Scientist: The target is a phosphodiesterase from Brevibacteriaceae.

Target sequence: MAAYPSQRSQGEQTLQLERDLKTAGFYPQLAMAVFSESLYQETLLSHLVHVDTHFDMDSIHRHISALLLTPTRLILGHIDDDPRGPEGGTAARVSTEDIPLTRLRTVLIARTYENPERFRPGQLPADVVITLAWDSLRRLDLVPEACGDPQCDADHGYSGTSTAEDLSIRVSAMAEGQEALEQALRFAGRLRESVHQARTAAGLQAG

Starting minibinder: MSRSPYEPEVEKRRDEIRLKVRPKNPGSEEDREQFEATLRGLTPYFARNGFEVVRQRRDGDWVELLARRRR

The two are predicted to dock like this:
């Protein structure tokens, strides 16, 4: 029997994303609209909304990231307040970056267990750290290979480089709560499965 | 210059952090909801740094969080 995702299951993931964005408190309607557009009709398989709040003597800083998993991509969404808003108003910057699953080099899932001598199957860790690494071409500084002759119009080609990027997210039961930890674990598992499936379909497995 | 929408006051000691904060422009319901979301985000920050919020007090627009180092 074929096991197709139900529409109810897919719609539930989208509703949960919307709820998580509302809880994060960064213009949830705007964020949801932009992130939905980024899906480009692909099914949202899993998501993780991560809030990183910290302060110094002068400011409270917030950084909110949304990780959206589809069958082919991981979409990284960011939301920032932009104080350059119009007179008497505010502005926000919402950005997205697509990472094809075949370009993730590393999916590291690190779990910390307390009292490991008493471990039983099914025990949840105290926290999880999800570390992702990929190669980015965000800024490809292409320079023409040139002969130095200003009257030369021959095409000498181009050169450039790619930059390694990473992202690390920690979720703990103590800090974010058990429900958030379980969500992060489900996301991590689904992400690893999807990367494996994408690499298999593309013939990228070592063998 | 900083354009933080909040006015934090911070006192740090080895085993205690006191943070007082208010929004600079308390106004719409959305502004208040964003402030509350910001306060919720401080709990994970304290926990990751080995602290636990043991008291929260409100006085007008001000919210004071007292965090103590966990043993």

The complexes are models, and every binding outcome is a prediction drawn from them, not a measurement.

The first step is S4L. The binder's Ser4 sits in a loop, against target Ser59. How does leucine fare?

Colleague: It ranks worse than the starting design, which remains the current lead. The variant has no reliable placement on the target, so contacts can't explain the drop. Perhaps this loop position suits a small polar residue better than a larger, greasy one.

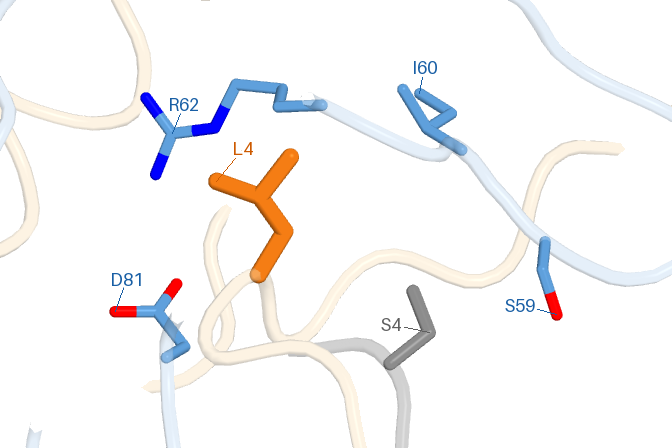
S4L laid onto the earlier design's pose near target Ser59, Ile60, Arg62 and Asp81, with the old side chain gray, the new one orange and target residues blue. Each close-up shows one of several predicted models, with close polar atoms joined by dashes; the discussion ignores those that don't recur across predictions.

Scientist: What about Y45N? Tyr45, in the binder's helix, lies against target Thr53, His54 and Phe55.

Colleague: Computed binding is about the same, so tyrosine stays. Asparagine still touches Thr53 and His54 and hydrogen-bonds to the Thr53 backbone. It loses Phe55, which binder Ile17 now touches. These gains may offset the missing ring.

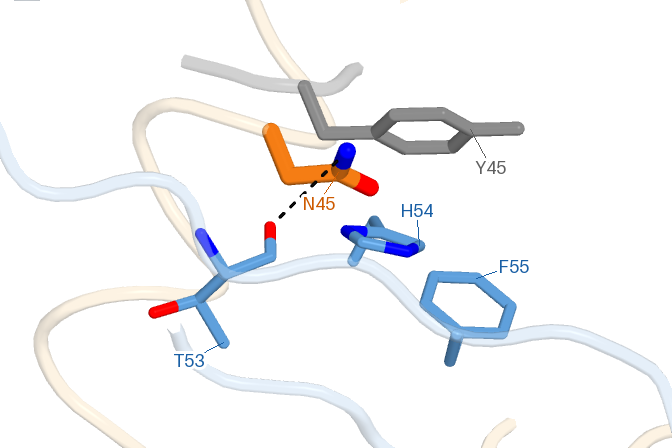
Y45N beside target Thr53, His54 and Phe55.

Scientist: Next is A37S/L42M/R48G, all in the binder's helix. Ala37 rests on target Gly25, Leu42 on Thr53 and Phe55, and Arg48 forms salt bridges with Asp52 and Glu176.

Colleague: This ranks far worse and is dropped. The model can't settle on a binding mode. Glycine removes the salt bridges and tends to destabilize helices, but the blame could lie with any of the mutations.

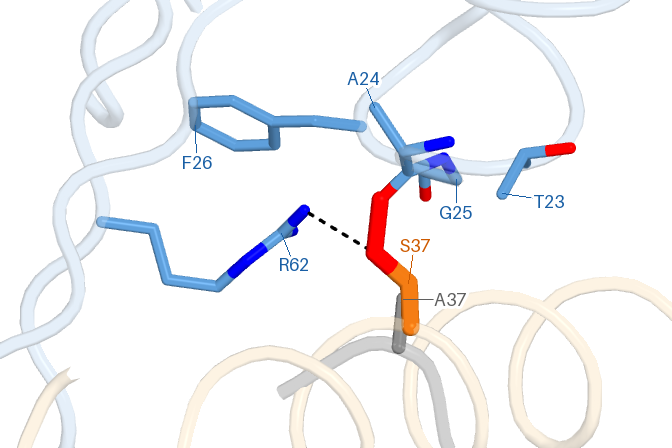
A37S near target Thr23, Ala24, Gly25, Phe26 and Arg62.

Scientist: And E30Q/A47E/R70E? In the binder's helix, Glu30 has no consistent partner and Ala47 touches target Ala175. Its loop residue Arg70 touches target Met174.

Colleague: Computed binding goes down sharply, with no trustworthy pose, and none is kept. Placing negative charges beside nonpolar residues and near target Glu176 could be costly, though the mutations can't be judged separately.

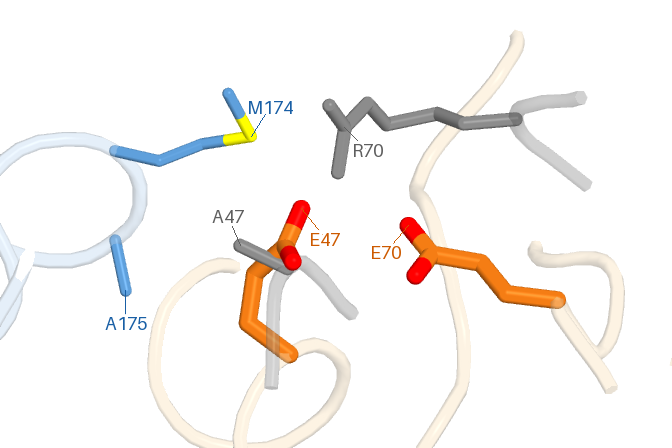
A47E and R70E near target Met174 and Ala175.

Scientist: Then P8I. Pro8, in the binder's first strand, contacts target Asp58, Ser59 and Ile60.

Colleague: That is predicted to bind better and becomes the current lead. Isoleucine keeps those neighbors and also reaches target Met57. Its branched hydrocarbon probably covers more of this loop, and it generally suits a strand better than proline does.

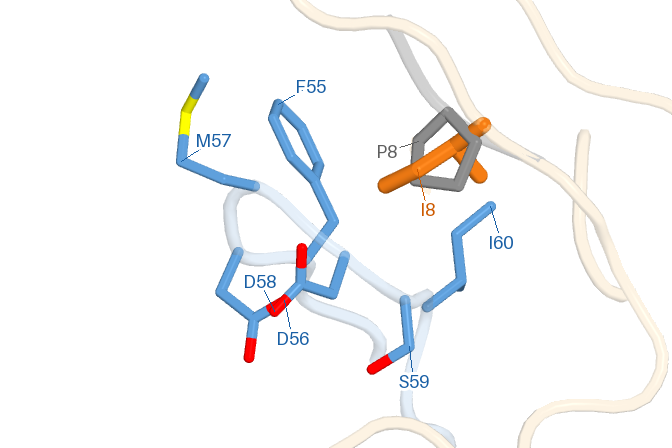
P8I along the target stretch from Phe55 to Ile60.

Scientist: Building on that, V21A/L42F/R48M. Val21, in the binder's second strand, touches target Ile60. Binder Leu42 sits on target Thr53 and Phe55, and binder Arg48 has its salt bridges.

Colleague: It ranks far worse, so the current lead stands. No dependable pose emerges. A gap left by alanine, crowding by phenylalanine and the lost charge are all possible causes.

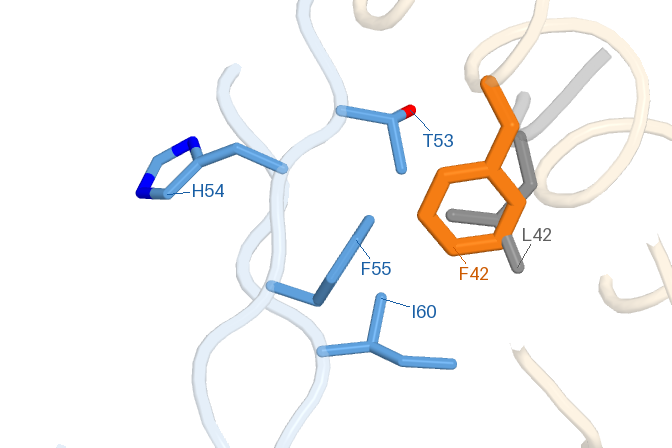
L42F near target Thr53, His54, Phe55 and Ile60.

Scientist: What does L42W do alone, where the binder's leucine meets target Thr53 and Phe55?

Colleague: Computed binding falls steeply, and leucine stays. The placement is again uncertain, but here a single mutation is responsible. The likeliest reading is that tryptophan's double ring is too bulky for the space.

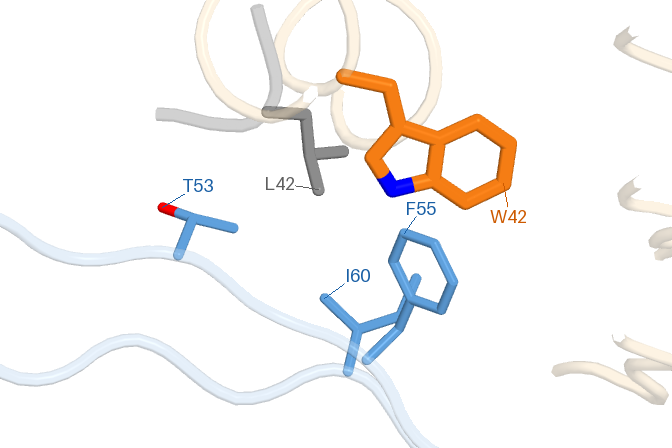
L42W near target Thr53, Phe55 and Ile60.

Scientist: And L42N, replacing that same leucine on target Thr53 and Phe55?

Colleague: It ranks about level with the current lead and isn't adopted. Asparagine touches target His54 and Phe55 and hydrogen-bonds to the Phe55 backbone. The pose shifts: binder Tyr6 gains target Phe55, Ile60 and a hydrogen bond to Arg62, while binder Ser4, Ile8 and Val10 lose hold of target Ser59, Ile60 and Phe55, respectively. Set beside tryptophan, this suggests that position 42 tolerates polarity more readily than bulk.

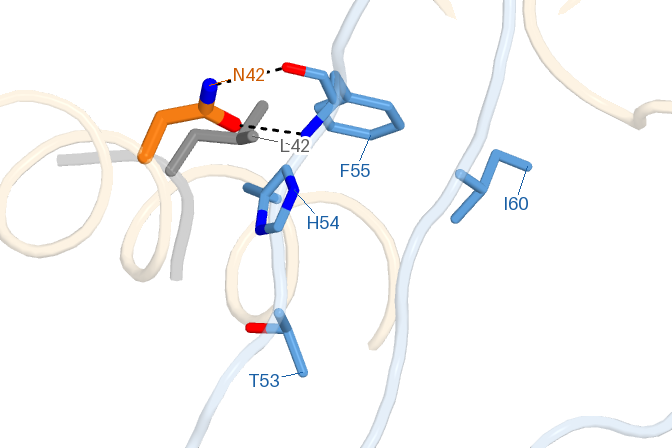
L42N beside target Thr53, His54, Phe55 and Ile60.

Scientist: Now R48Y, at the binder's helix arginine that pairs with target Asp52 and Glu176.

Colleague: Computed binding goes up, making this the current lead. Tyrosine lies against target Arg170, Ser172, Ala175 and Glu176, and hydrogen-bonds to Glu176 and the backbone of Arg170 and Ser172. Binder Pro44 also touches Glu176. A ring that both packs and places a hydroxyl apparently outweighs the salt bridges. Glycine and methionine offer neither feature, although they appeared only alongside other mutations.

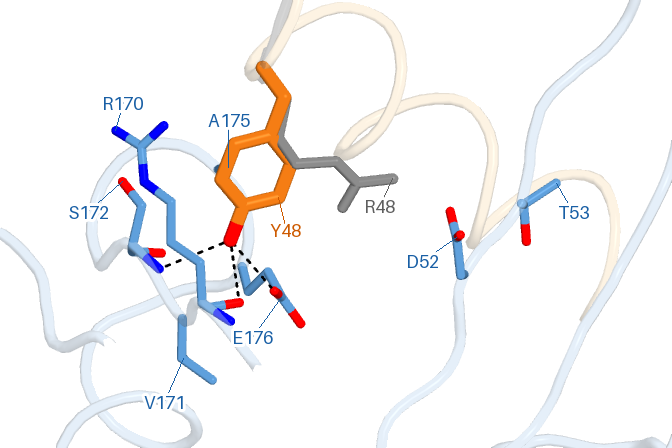
R48Y among target Asp52, Thr53, Arg170, Val171, Ser172, Ala175 and Glu176.

Scientist: How about R3E/A37Q/A47S? The binder's loop residue Arg3 leans on target Pro83, while its Ala37 and Ala47 touch target Gly25 and Ala175.

Colleague: The combination is predicted to bind worse and is set aside. Glutamate only grazes target Arg84. Glutamine keeps Gly25 and hydrogen-bonds to the target's Lys22 backbone, and serine keeps Ala175. However, binder Arg40 loses its bond to the target's Thr23 backbone. The losses may outweigh the new bond, but no mutation is isolated.

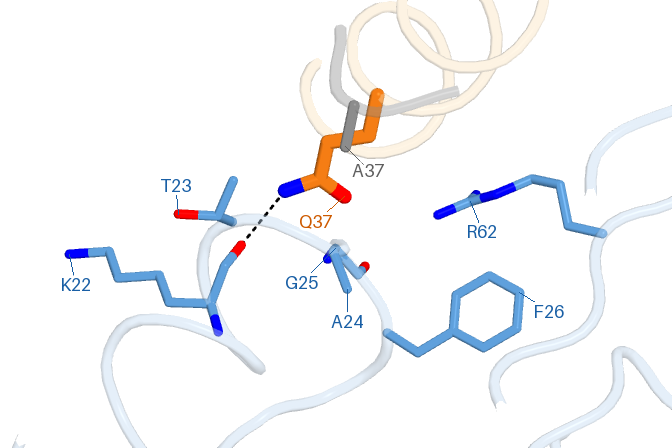
A37Q near target Lys22 through Phe26 and Arg62.

Scientist: Next, T38L. Thr38, in the binder's helix, touches target Ile60 and Arg62 and hydrogen-bonds to that arginine.

Colleague: It ranks worse, so threonine stays. Leucine touches both residues but can't form the hydrogen bond. Nearby contacts reshuffle too: target Ile60 trades binder Val21 for Tyr6, target Met57 trades binder Ile8 for Lys12, and binder Ser4 leaves target Ser59. Arg62 probably prefers a polar partner here.

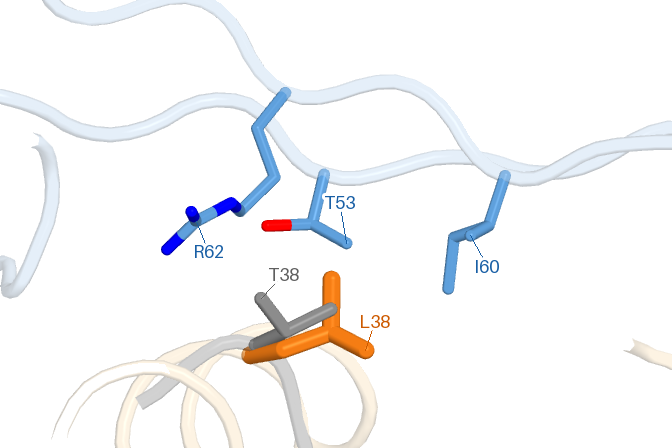
T38L beside target Thr53, Ile60 and Arg62.

Scientist: What of E30L/Q34S/A47P in the binder's helix? Glu30 just brushes target Pro28, Gln34 lightly touches Gly25, Phe26, Tyr27 and Arg62, and Ala47 rests on Ala175.

Colleague: Computed binding goes down, and the current lead is unchanged. Leucine finds no stable partner, serine only skims Gly25 and Arg62, and proline keeps Ala175. Binder Arg3 and Tyr6 gain contacts, but binder Ile8 loses target Met57 and binder Tyr45 loses target Thr53. Proline might distort the helix, though its share is unknown.

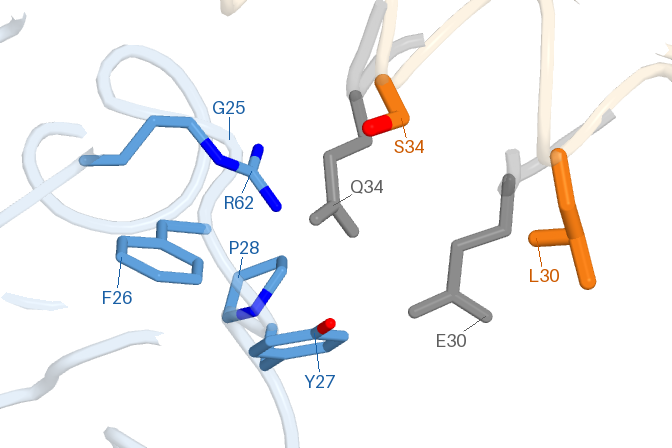
Q34S and E30L near target Gly25 through Pro28 and Arg62.

Scientist: Then F46W, where the binder's helix phenylalanine meets target Phe55.

Colleague: Computed binding holds about steady, and phenylalanine is retained. Tryptophan also rests on Phe55. Binder Gln34 gains a hydrogen bond to target Arg62, while binder Tyr45 and Arg70 lose target Thr53 and Met174. Either ring seems to serve.

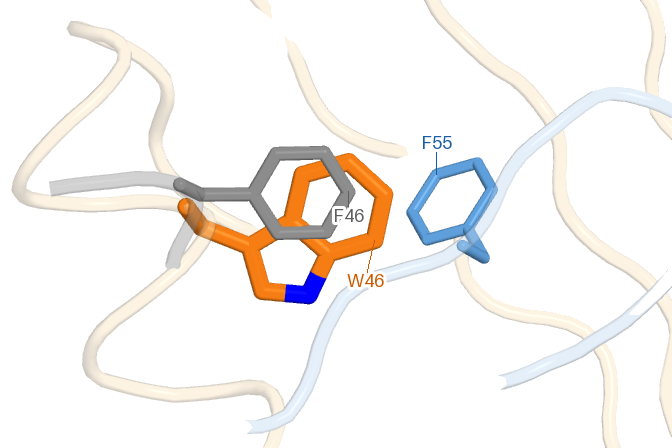
F46W beside target Phe55.

Scientist: And V10T? Val10, in the binder's first strand, sits against target Phe55 and Met57.

Colleague: It ranks much the same and isn't carried forward. Threonine, similar in shape, keeps both contacts and hydrogen-bonds to the Met57 backbone. Binder Arg3 and Tyr45 also gain bonds to the target backbone, but binder Ser4, Ile8 and Val21 each lose some packing. The changes appear to cancel.

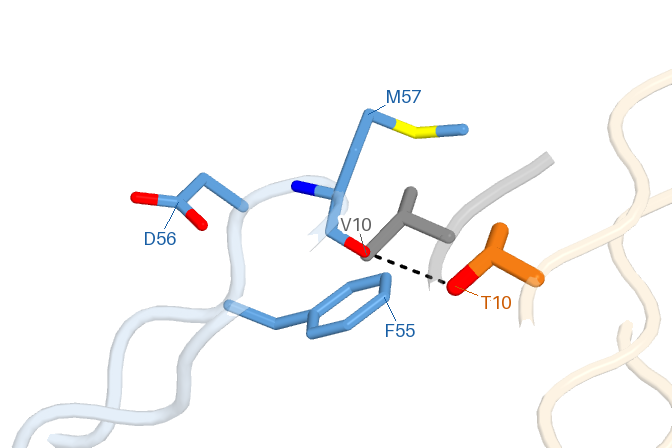
V10T beside target Phe55, Asp56 and Met57.

Scientist: Now Q34D/P44I/A47V, in the binder's helix. Gln34 only grazes target Gly25 through Tyr27 and Arg62. Pro44 touches target Ala175 and Glu176, and Ala47 touches Ala175.

Colleague: This is predicted to bind better and becomes the current lead. Aspartate forms a salt bridge with Arg62 and a hydrogen bond to the Phe26 backbone. Isoleucine keeps proline's partners, and valine adds target Met174. Binder Tyr6 gains target Ile60, while binder Ser4, Ile8 and Ala37 lose target Ser59, Met57 and Gly25, respectively. Charge pairing and added nonpolar cover could both help, but the credit can't be divided.

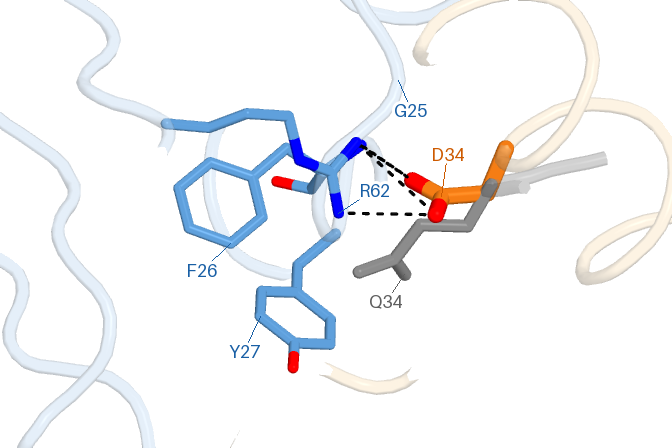
Q34D beside target Gly25, Phe26, Tyr27 and Arg62.

Scientist: Which design is best overall?

Colleague: That one, carrying P8I/Q34D/P44I/A47V/R48Y. It ranks far better than the start, and its predicted interface is confident.

Final sequence: MSRSPYEIEVEKRRDEIRLKVRPKNPGSEEDREDFEATLRGLTIYFVYNGFEVVRQRRDGDWVELLARRRR

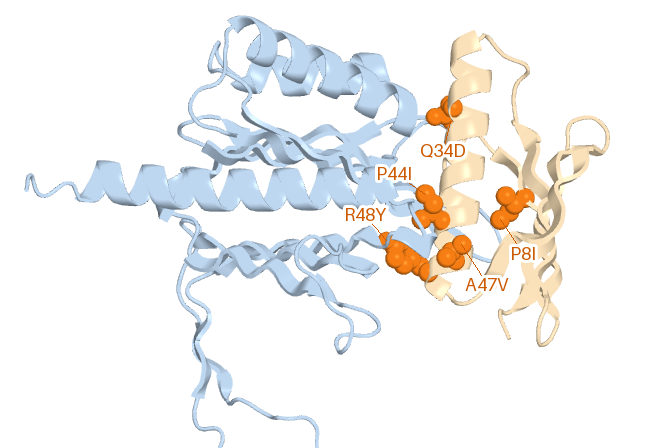
The whole final complex, with the target pale blue, the binder pale orange and side chains that differ from the start as orange spheres.

Scientist: So what does this target want from a binder?

Colleague: The predictions favor nonpolar cover over target Phe55 and Ile60, supplied by binder Tyr6, Ile8, Val10, Leu19, Val21, Leu42, Tyr45 and Phe46. Isoleucine beats proline at position 8, and position 42 does best with a moderately sized residue. Swaps that add hydrogen bonds to the target backbone at binder positions 10, 42 and 45 only break even.

Around target Arg62, they favor polar partners: the binder's Thr38 and probably Asp34. At the target patch from Arg170 to Glu176, they favor tyrosine at binder position 48, with branched nonpolar residues at 44 and 47, although those two and Asp34 are supported only as a group.

They argue against leucine at binder positions 4 and 38 and tryptophan at 42. With less certainty, since these came in combinations, they also discourage acidic residues facing target Met174 and Ala175, proline at binder position 47, and glycine or methionine at 48.